# A two-helix minibinder against ribulose-phosphate 3-epimerase

The target was ribulose-phosphate 3-epimerase from Clostridium, an enzyme of the pentose phosphate pathway.

Target sequence: MEAIISPSLLSANVCNYSEDFRIFNEKDIKVIHIDIMDGHYVPNISIGLGQLAALRKLTTAEFDVHLMVTNPDEYVEALVEAGANSITIHSEVATHLYKSIHYLKSFGIKAGVALNPATPINCLEYVYPLLDRVLIMSVEPGFGGQSFVPFALDKISQLNEIKAENNYEFTIQVDGGINLYNVEDVIKAGARDIVIGSSLFNEGLAKNIDLFNQKIININNTP

The site spanned several target helices and loops, including the aromatic residues Y103 and F107, the acidic E77 and E81, and a largely polar stretch around N25, K57 and T60. The binder was a helical chain of 63 residues.

Starting sequence: MNEYERELKELRAQQIAVVRRQHAGEDDPESRRELARLVARFRRVQREHQRAFRAAQRAEARR

Co-folded model of the target and the binder:
């Protein structure tokens, strides 16, 4: 699988989503990363279900929902109805993780699990075969503009080795503090879905998409 | 709402109805086959929608 960028809607222009989505469509963005926050798991509140449903009409891109709530199973049905194509829940709040993953998959959507910076990957040992996505947080969840945590590279590399060794199919996604200077490091470590917020939206969304895409092309052409 | 969007919305509603019945005690081979058919149809319609969406964008860009 070639690496892709997934714009983080948290950094989008909330006063003009239509323009950002027009640019996503023009640049053939395949996956849009959508953060749902309840103010309890993280001290922030993001977009509502009605807003998500309205945004669904602006694109055919995959809606990759990162669900940062204390009670994730309670939101699944409504998110599916609103147009989510993938739902990622946090391992730290999924007290019945195996059951929650099966519940997600019953809707025919992609099932993902996210890990906070301090959470070791071994909590996923018995569920890797069920997962479509593993999200490695390289910053604390809930806030944009944080600096990349360097030990996240070790997690990505270890996860990539486990994936290769067992022929698992999940995609390794990384979110937090990604910029043009460190994107190569995360891809070389094994990440293939690169969530980018402020570095993508600041000072020209369309230009920055081109810069990141060119960087990925250059990485893929390295012998 | 275009024809693809209407069909996708209806298919999701049907999927949700099947999952609710499964949780209410009707999780059997028939309900699993019904859900599989709905998921497969949703994916097919979604691909057709994506193709139509891209074609419309290309036509608009040529204006």
């Amino acid at each position: 699988m070639e690496a892709i960028i997934s714009p983080s809607l948290l950094s989008a222009n909330v006063c003009n989503y239509s323009e950002d989505f027009r640019i996503f469509n023009e640049k053939d963005i395949k996956v849009i990363h959508i953060d749902i926050m309840d103010g309890h798991y993280v001290p922030n509140i993001s977009i509502g279900l009605g807003q998500l449903a309205a945004l669904r009409k602006l694109t055919t891109a995959e809606f990759d929902v990162h669900l940062m709530v204390t009670n994730p199973d309670e939101y699944v049905e409504a998110l599916v109805e609103a147009g989510a194509n993938s739902i990622t829940i946090h391992s730290e709040v999924a007290t019945h993780l195996y059951k929650s993953i099966h519940y997600l998959k019953s809707f025919g959507i992609k099932a993902g699990v996210a890990l906070n910076p301090a959470t070791p990957i071994n909590c996923l040992e018995y569920v890797y075969p069920l997962l479509d996505r593993v999200l490695i947080m390289s910053v604390e969840p809930g806030f944009g503009g944080q600096s990349f945590v360097p030990f996240a590279l070790d997690k990505i590399s270890q996860l990539n080795e486990i994936k290769a060794e067992n022929n698992y199919e999940f995609t390794i996604q990384v979110d937090g503090g990604i910029n043009l200077y460190n994107v190569e490091d995360v891809i070389k470590a094994g990440a293939r879905d690169i969530v980018i917020g402020s570095s993508l939206f600041n000072e020209g969304l369309a230009k920055n998409i081109d810069l990141f895409n060119q960087k990925i092309i250059n990485i893929n052409n390295t012998p | 709402m275009n024809e693809y969007e209407r069909e996708l919305k209806e298919l999701r509603a049907q999927q949700i109805a099947v999952v609710r019945r499964q949780h209410a005690g009707e999780d059997d081979p028939e309900s699993r086959r019904e859900l599989a058919r709905l998921v497969a149809r949703f994916r097919r319609v979604q691909r057709e929608h994506q193709r139509a969406f891209r074609a419309a964008q290309r036509a608009e860009a040529r204006r």

All structures and binding effects described here were computed, and none was measured. Each candidate was compared with the parent sequence, meaning the best design up to that point. Changes always refer to binder residues.

## Helix 1 along the target surface

The first candidate, V19T in helix 1, was predicted to be harmful. Threonine packed against target F107, as valine had. The two are similar in shape, so the likely cost was a hydroxyl replacing a methyl beside an aromatic ring. Valine stayed.

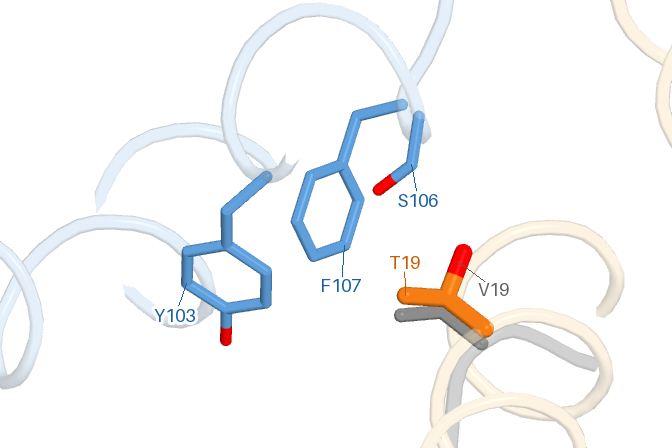
V19T beside target Y103, S106 and F107, with the old side chain in gray, the new one in orange and target residues in blue. The close-ups each come from a single predicted structure, whose polar contacts are dashed; only those that persist from model to model count as bonds in the text.

One turn along, H23N was predicted to be neutral and was not adopted. Histidine had rested on target Y103, which the shorter asparagine only grazed. Binder V19 gained contact with that tyrosine, perhaps making up the difference.

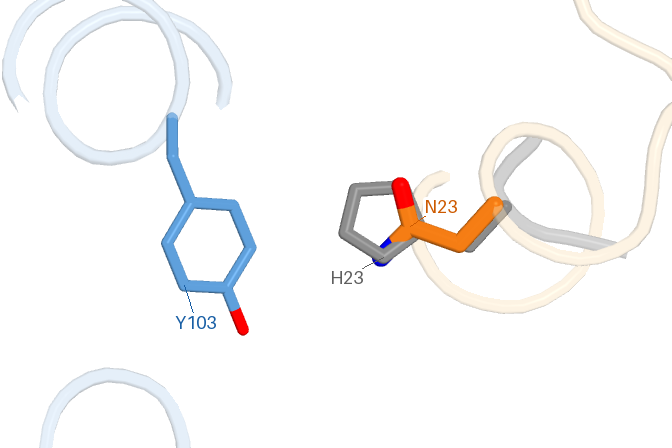
H23N near target Y103.

E5Q, near the start of helix 1, was expected to help. Glutamate had scarcely reached target K57, whereas glutamine hydrogen-bonded to its backbone. An amide can donate a hydrogen bond where a carboxylate cannot, which may explain the gain. Q5 entered the parent sequence.

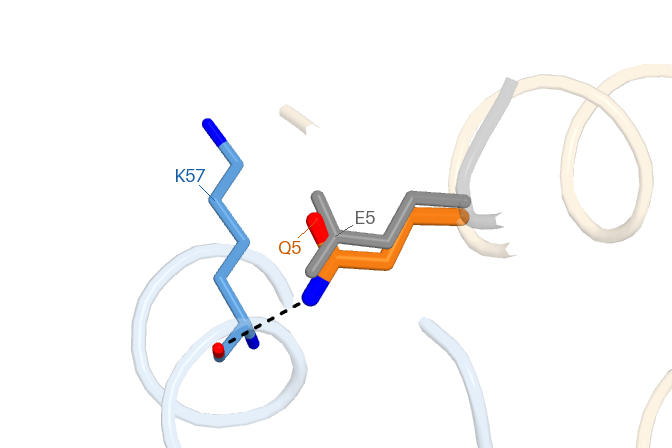
E5Q beside target K57.

## The aromatic patch and the T60 loop

The next candidate paired H23M with V39I in helix 2 and was predicted to be beneficial. Methionine took over histidine's packing on target Y103. Isoleucine kept valine's contact with target G108 and also reached F107. Both side chains plausibly suited this nonpolar patch, although their contributions could not be separated. Both were carried forward.

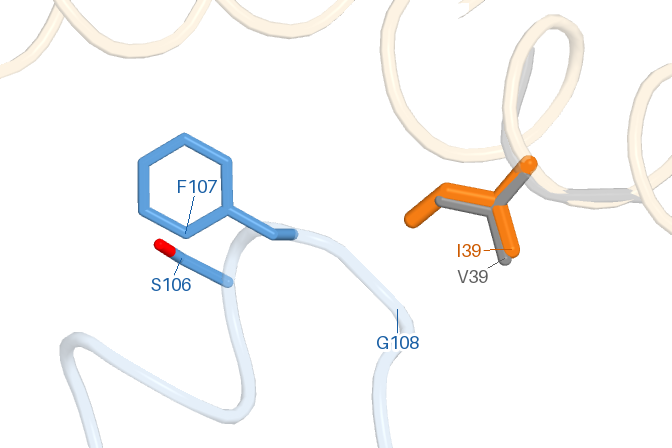
V39I near target S106, F107 and G108.

R20Q in helix 1, combined with F53D in helix 2, was expected to hurt severely. No reliable bound arrangement emerged, and the pair was rejected. In the parent sequence, R20 formed a salt bridge with target E77, and F53 lay across target N25, T59 and T60. Losing either the charge pairing or the broad ring could have been responsible.

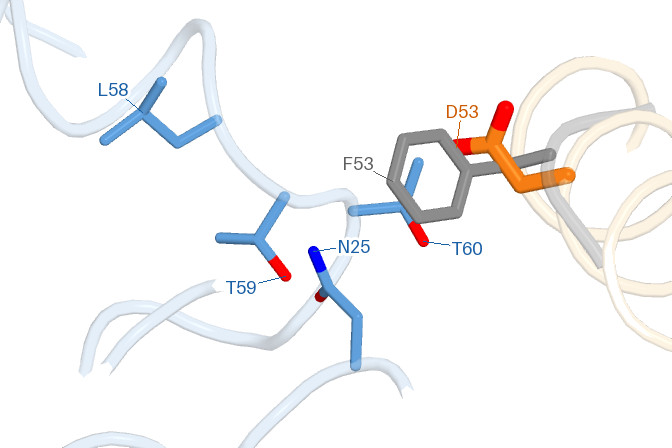
F53D laid onto the earlier design's pose, near target N25, L58, T59 and T60.

Changing two neighbors in helix 2, F53H and R54E, was predicted to be deleterious. Histidine still met target N25 and T60, but not T59. R54 had paired with target D28 while lying near the like charge of K30; glutamate reversed this, trading one repulsion for another. Binder Q50 also lost its hold on target T60, and binder Q57 its packing on N25. This end of the interface apparently loosened, and neither change was kept.

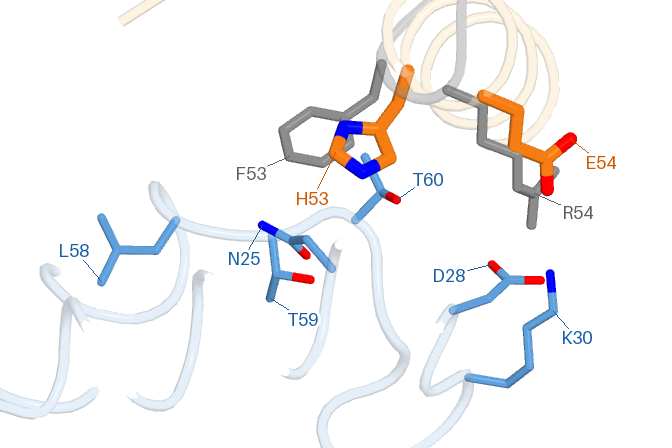
F53H and R54E among target N25, D28, K30, T59 and T60.

For I16E in helix 1 with R43S in helix 2, the prediction was strongly harmful, and the binder could not be placed with confidence. I16 had nestled against target E77, E81 and F107, while R43 had hydrogen-bonded to the backbone of target G108. A glutamate would probably be repelled by the two acids, and serine was probably too short to reach G108. Either could account for the rejection.

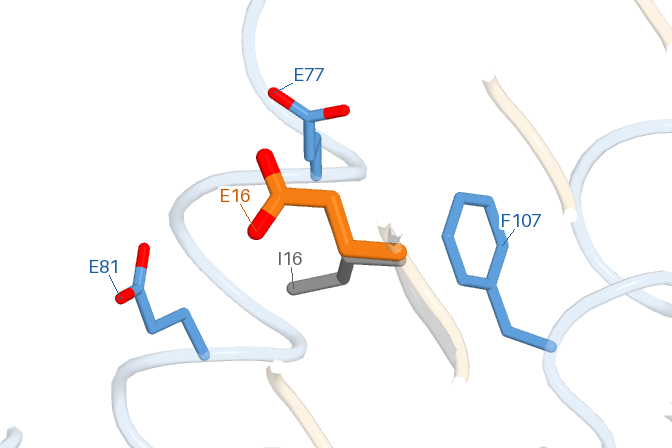
I16E laid onto the earlier design's pose, near target E77, E81 and F107.

Q50K, in helix 2, was predicted to be harmless but offered no advantage. Glutamine had both packed on target T60 and hydrogen-bonded to its backbone. Lysine retained only the packing, suggesting that the hydrogen bond was dispensable. The parent sequence kept glutamine.

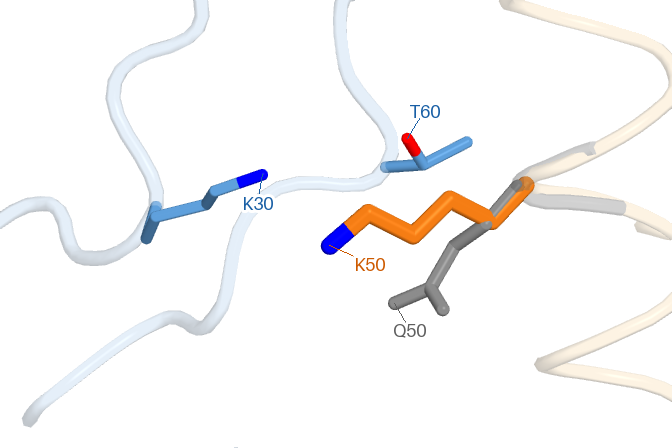
Q50K near target K30 and T60.

## Side chains facing F107 and T60

V19L was expected to hurt. Leucine kept valine's contact with target F107 and added S106, but binder I16 lost its own contact with F107. The larger side chain may have displaced its neighbor. Together with the threonine result, this suggested that position 19 needed to be both nonpolar and compact, and valine remained.

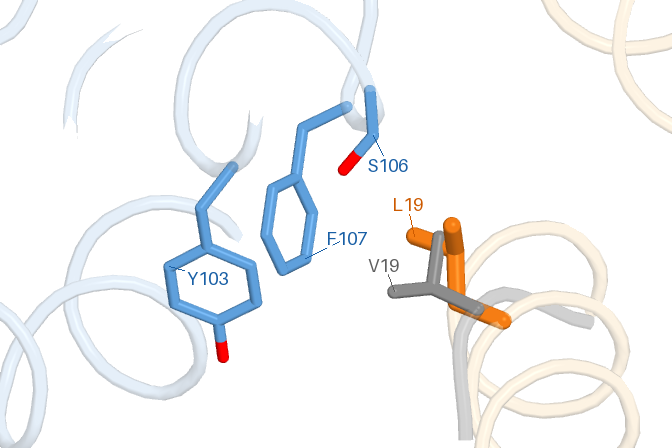
V19L beside target Y103, S106 and F107.

The candidate carrying Q50D was predicted to be neutral and was set aside. Aspartate packed on target T60 and made a hydrogen bond to it, in place of glutamine's bond to the backbone. With amide, basic and acidic side chains faring alike, this position appeared indifferent to charge.

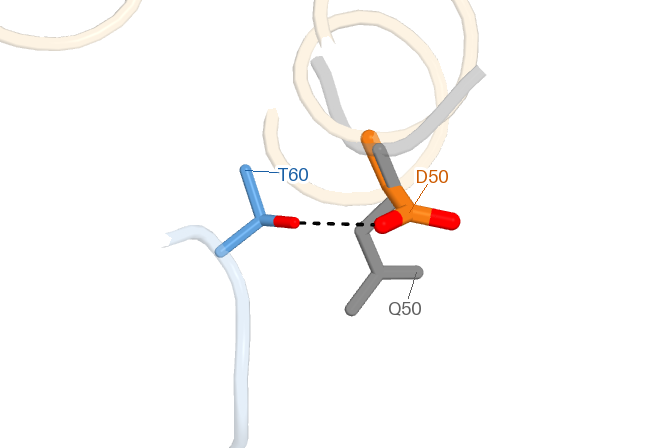
Q50D beside target T60.

Introducing two tyrosines, R12Y in helix 1 and R43Y in helix 2, was predicted to be highly deleterious and gave no dependable model of the complex. R12 had packed on target V80 and hydrogen-bonded to the F107 backbone, while R43 had bonded to the backbone of G108. Rigid rings may have fitted poorly where flexible arginines had reached in. Both arginines stayed.

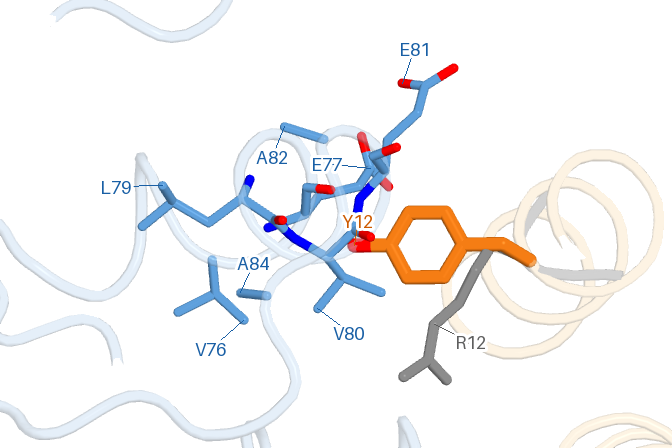
R12Y laid onto the earlier design's pose, near target E77, V80 and E81.

I39S with F53R, both in helix 2, was expected to hurt badly and was discarded. The binding geometry became uncertain. Serine offered little to replace isoleucine's packing on target F107 and G108, and arginine put a charge where phenylalanine had covered target N25, T59 and T60. Every candidate that replaced F53 had fared worse, but each had carried a second change.

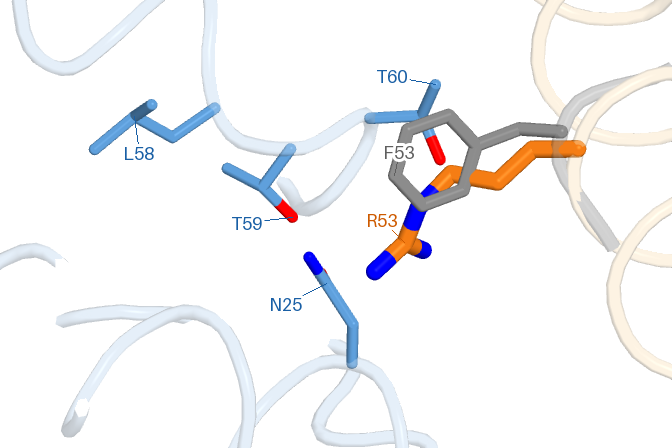
F53R laid onto the earlier design's pose, near target N25, L58, T59 and T60.

## The connecting loop and the flanking helices

E26D, in the binder's loop, was predicted to have essentially no effect and was not retained. Neither glutamate nor aspartate made a lasting contact with the target, so shortening the side chain presumably mattered little.

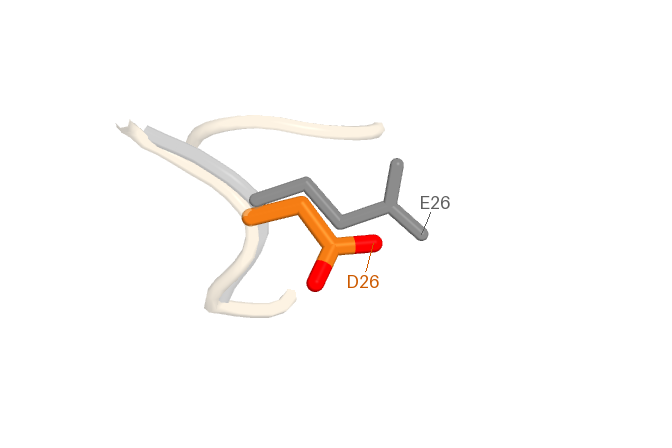
E26D, with no target residue close enough to be drawn.

A candidate combining R12Y and V19K was predicted to be very harmful. It had no convincing bound structure and was dropped. Tyrosine removed the arginine that had engaged target V80 and the F107 backbone, while lysine brought length and charge to valine's place against F107. The lysine conflicted with the apparent preference at position 19, so the tyrosine could not be singled out.

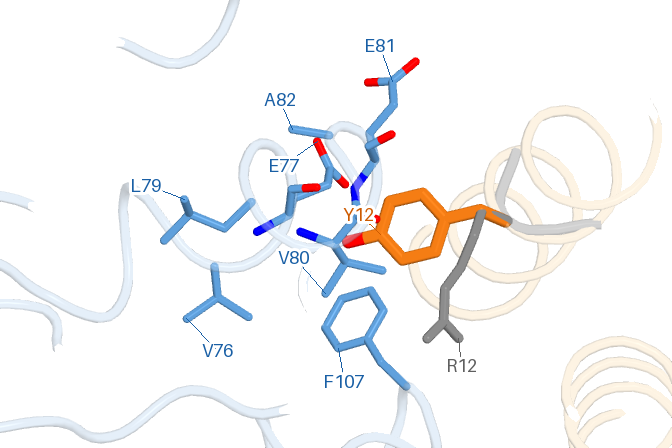
R12Y laid onto the earlier design's pose, near target E77, V80, E81 and F107.

R43K and Q46F, together in helix 2, were expected neither to help nor to hurt. Lysine lost arginine's hydrogen bond to target G108 and hardly touched it. Phenylalanine packed on target N85, which glutamine had only brushed. A loss and a gain may have cancelled, or both may have been minor. The parent sequence was unchanged.

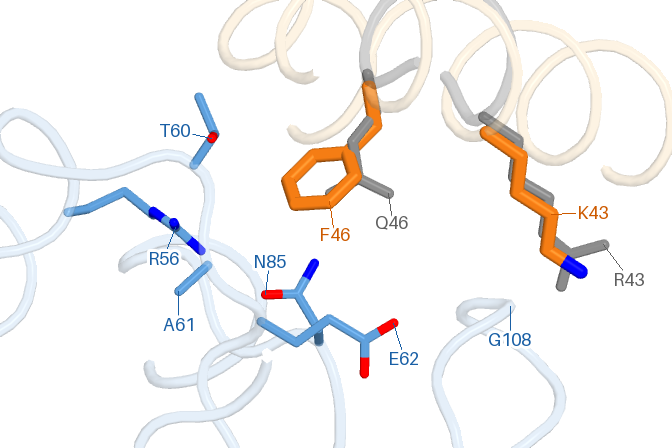
Q46F and R43K near target T60, N85 and G108.

I39Y was predicted to be deleterious. Tyrosine preserved isoleucine's packing on target F107 and G108 and added hydrogen bonds to the backbone of S106, F107 and G108. However, binder R43 and Q50 lost their backbone hydrogen bonds to target G108 and T60. The bulky ring may have shifted helix 2, gaining local contacts at the expense of the wider fit. Isoleucine was retained.

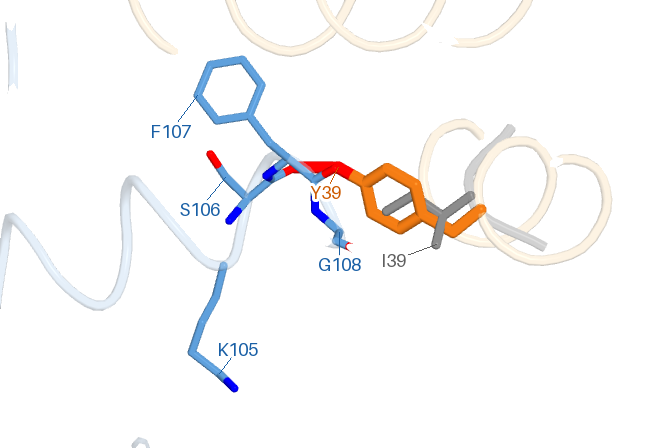
I39Y near target K105, S106, F107 and G108.

Q15I, in helix 1, was predicted to be helpful and was adopted. Glutamine had made only glancing contact with target F107, whereas isoleucine packed against it. Binder R12 also rearranged, giving up target V80 and the F107 backbone to lie against E81 and G83, near the like charge of R56. The added nonpolar packing apparently outweighed any cost of that shift.

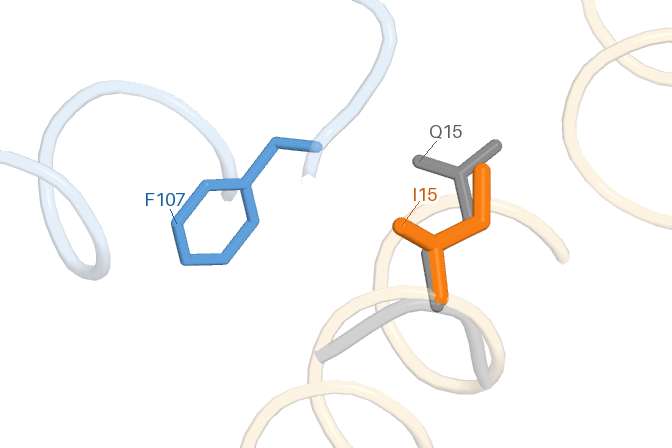
Q15I beside target F107.

## The interface as a whole

The best design carried E5Q, Q15I, H23M and V39I. It was predicted to bind far better than the starting design, with a confidently modelled interface.

Final sequence: MNEYQRELKELRAQIIAVVRRQMAGEDDPESRRELARLIARFRRVQREHQRAFRAAQRAEARR

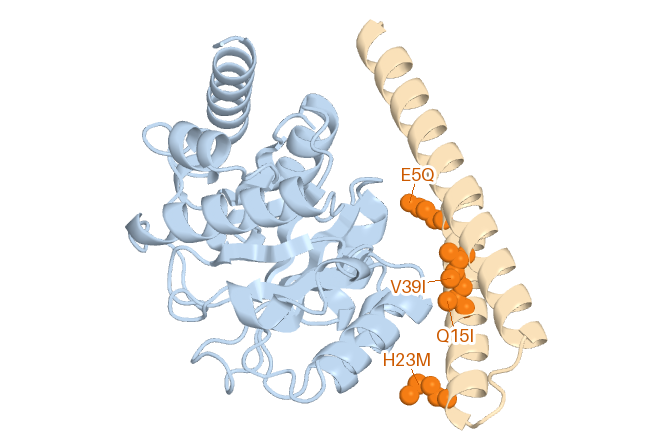
The final complex, with the target in pale blue, the binder in pale orange and side chains that differ from the start as orange spheres.

The predictions favored surrounding target F107 with aliphatic side chains, namely binder I15, I16, V19 and I39, with M23 alongside on target Y103. Fit mattered as well as hydrophobicity: valine was preferred to threonine or leucine at position 19, and isoleucine to tyrosine at position 39.

Beyond that patch, the predictions favored glutamine at binder position 5, bonded to the target K57 backbone. They also supported keeping binder F53 over target N25 and T60, R20 paired with target E77, and arginines at positions 12 and 43, although these residues were only ever changed in pairs. Binder positions 26 and 50 tolerated the substitutions tried. The features to avoid, by these predictions, were polar or oversized side chains in the cluster around target F107 and, less certainly, a negative charge facing target E77 and E81.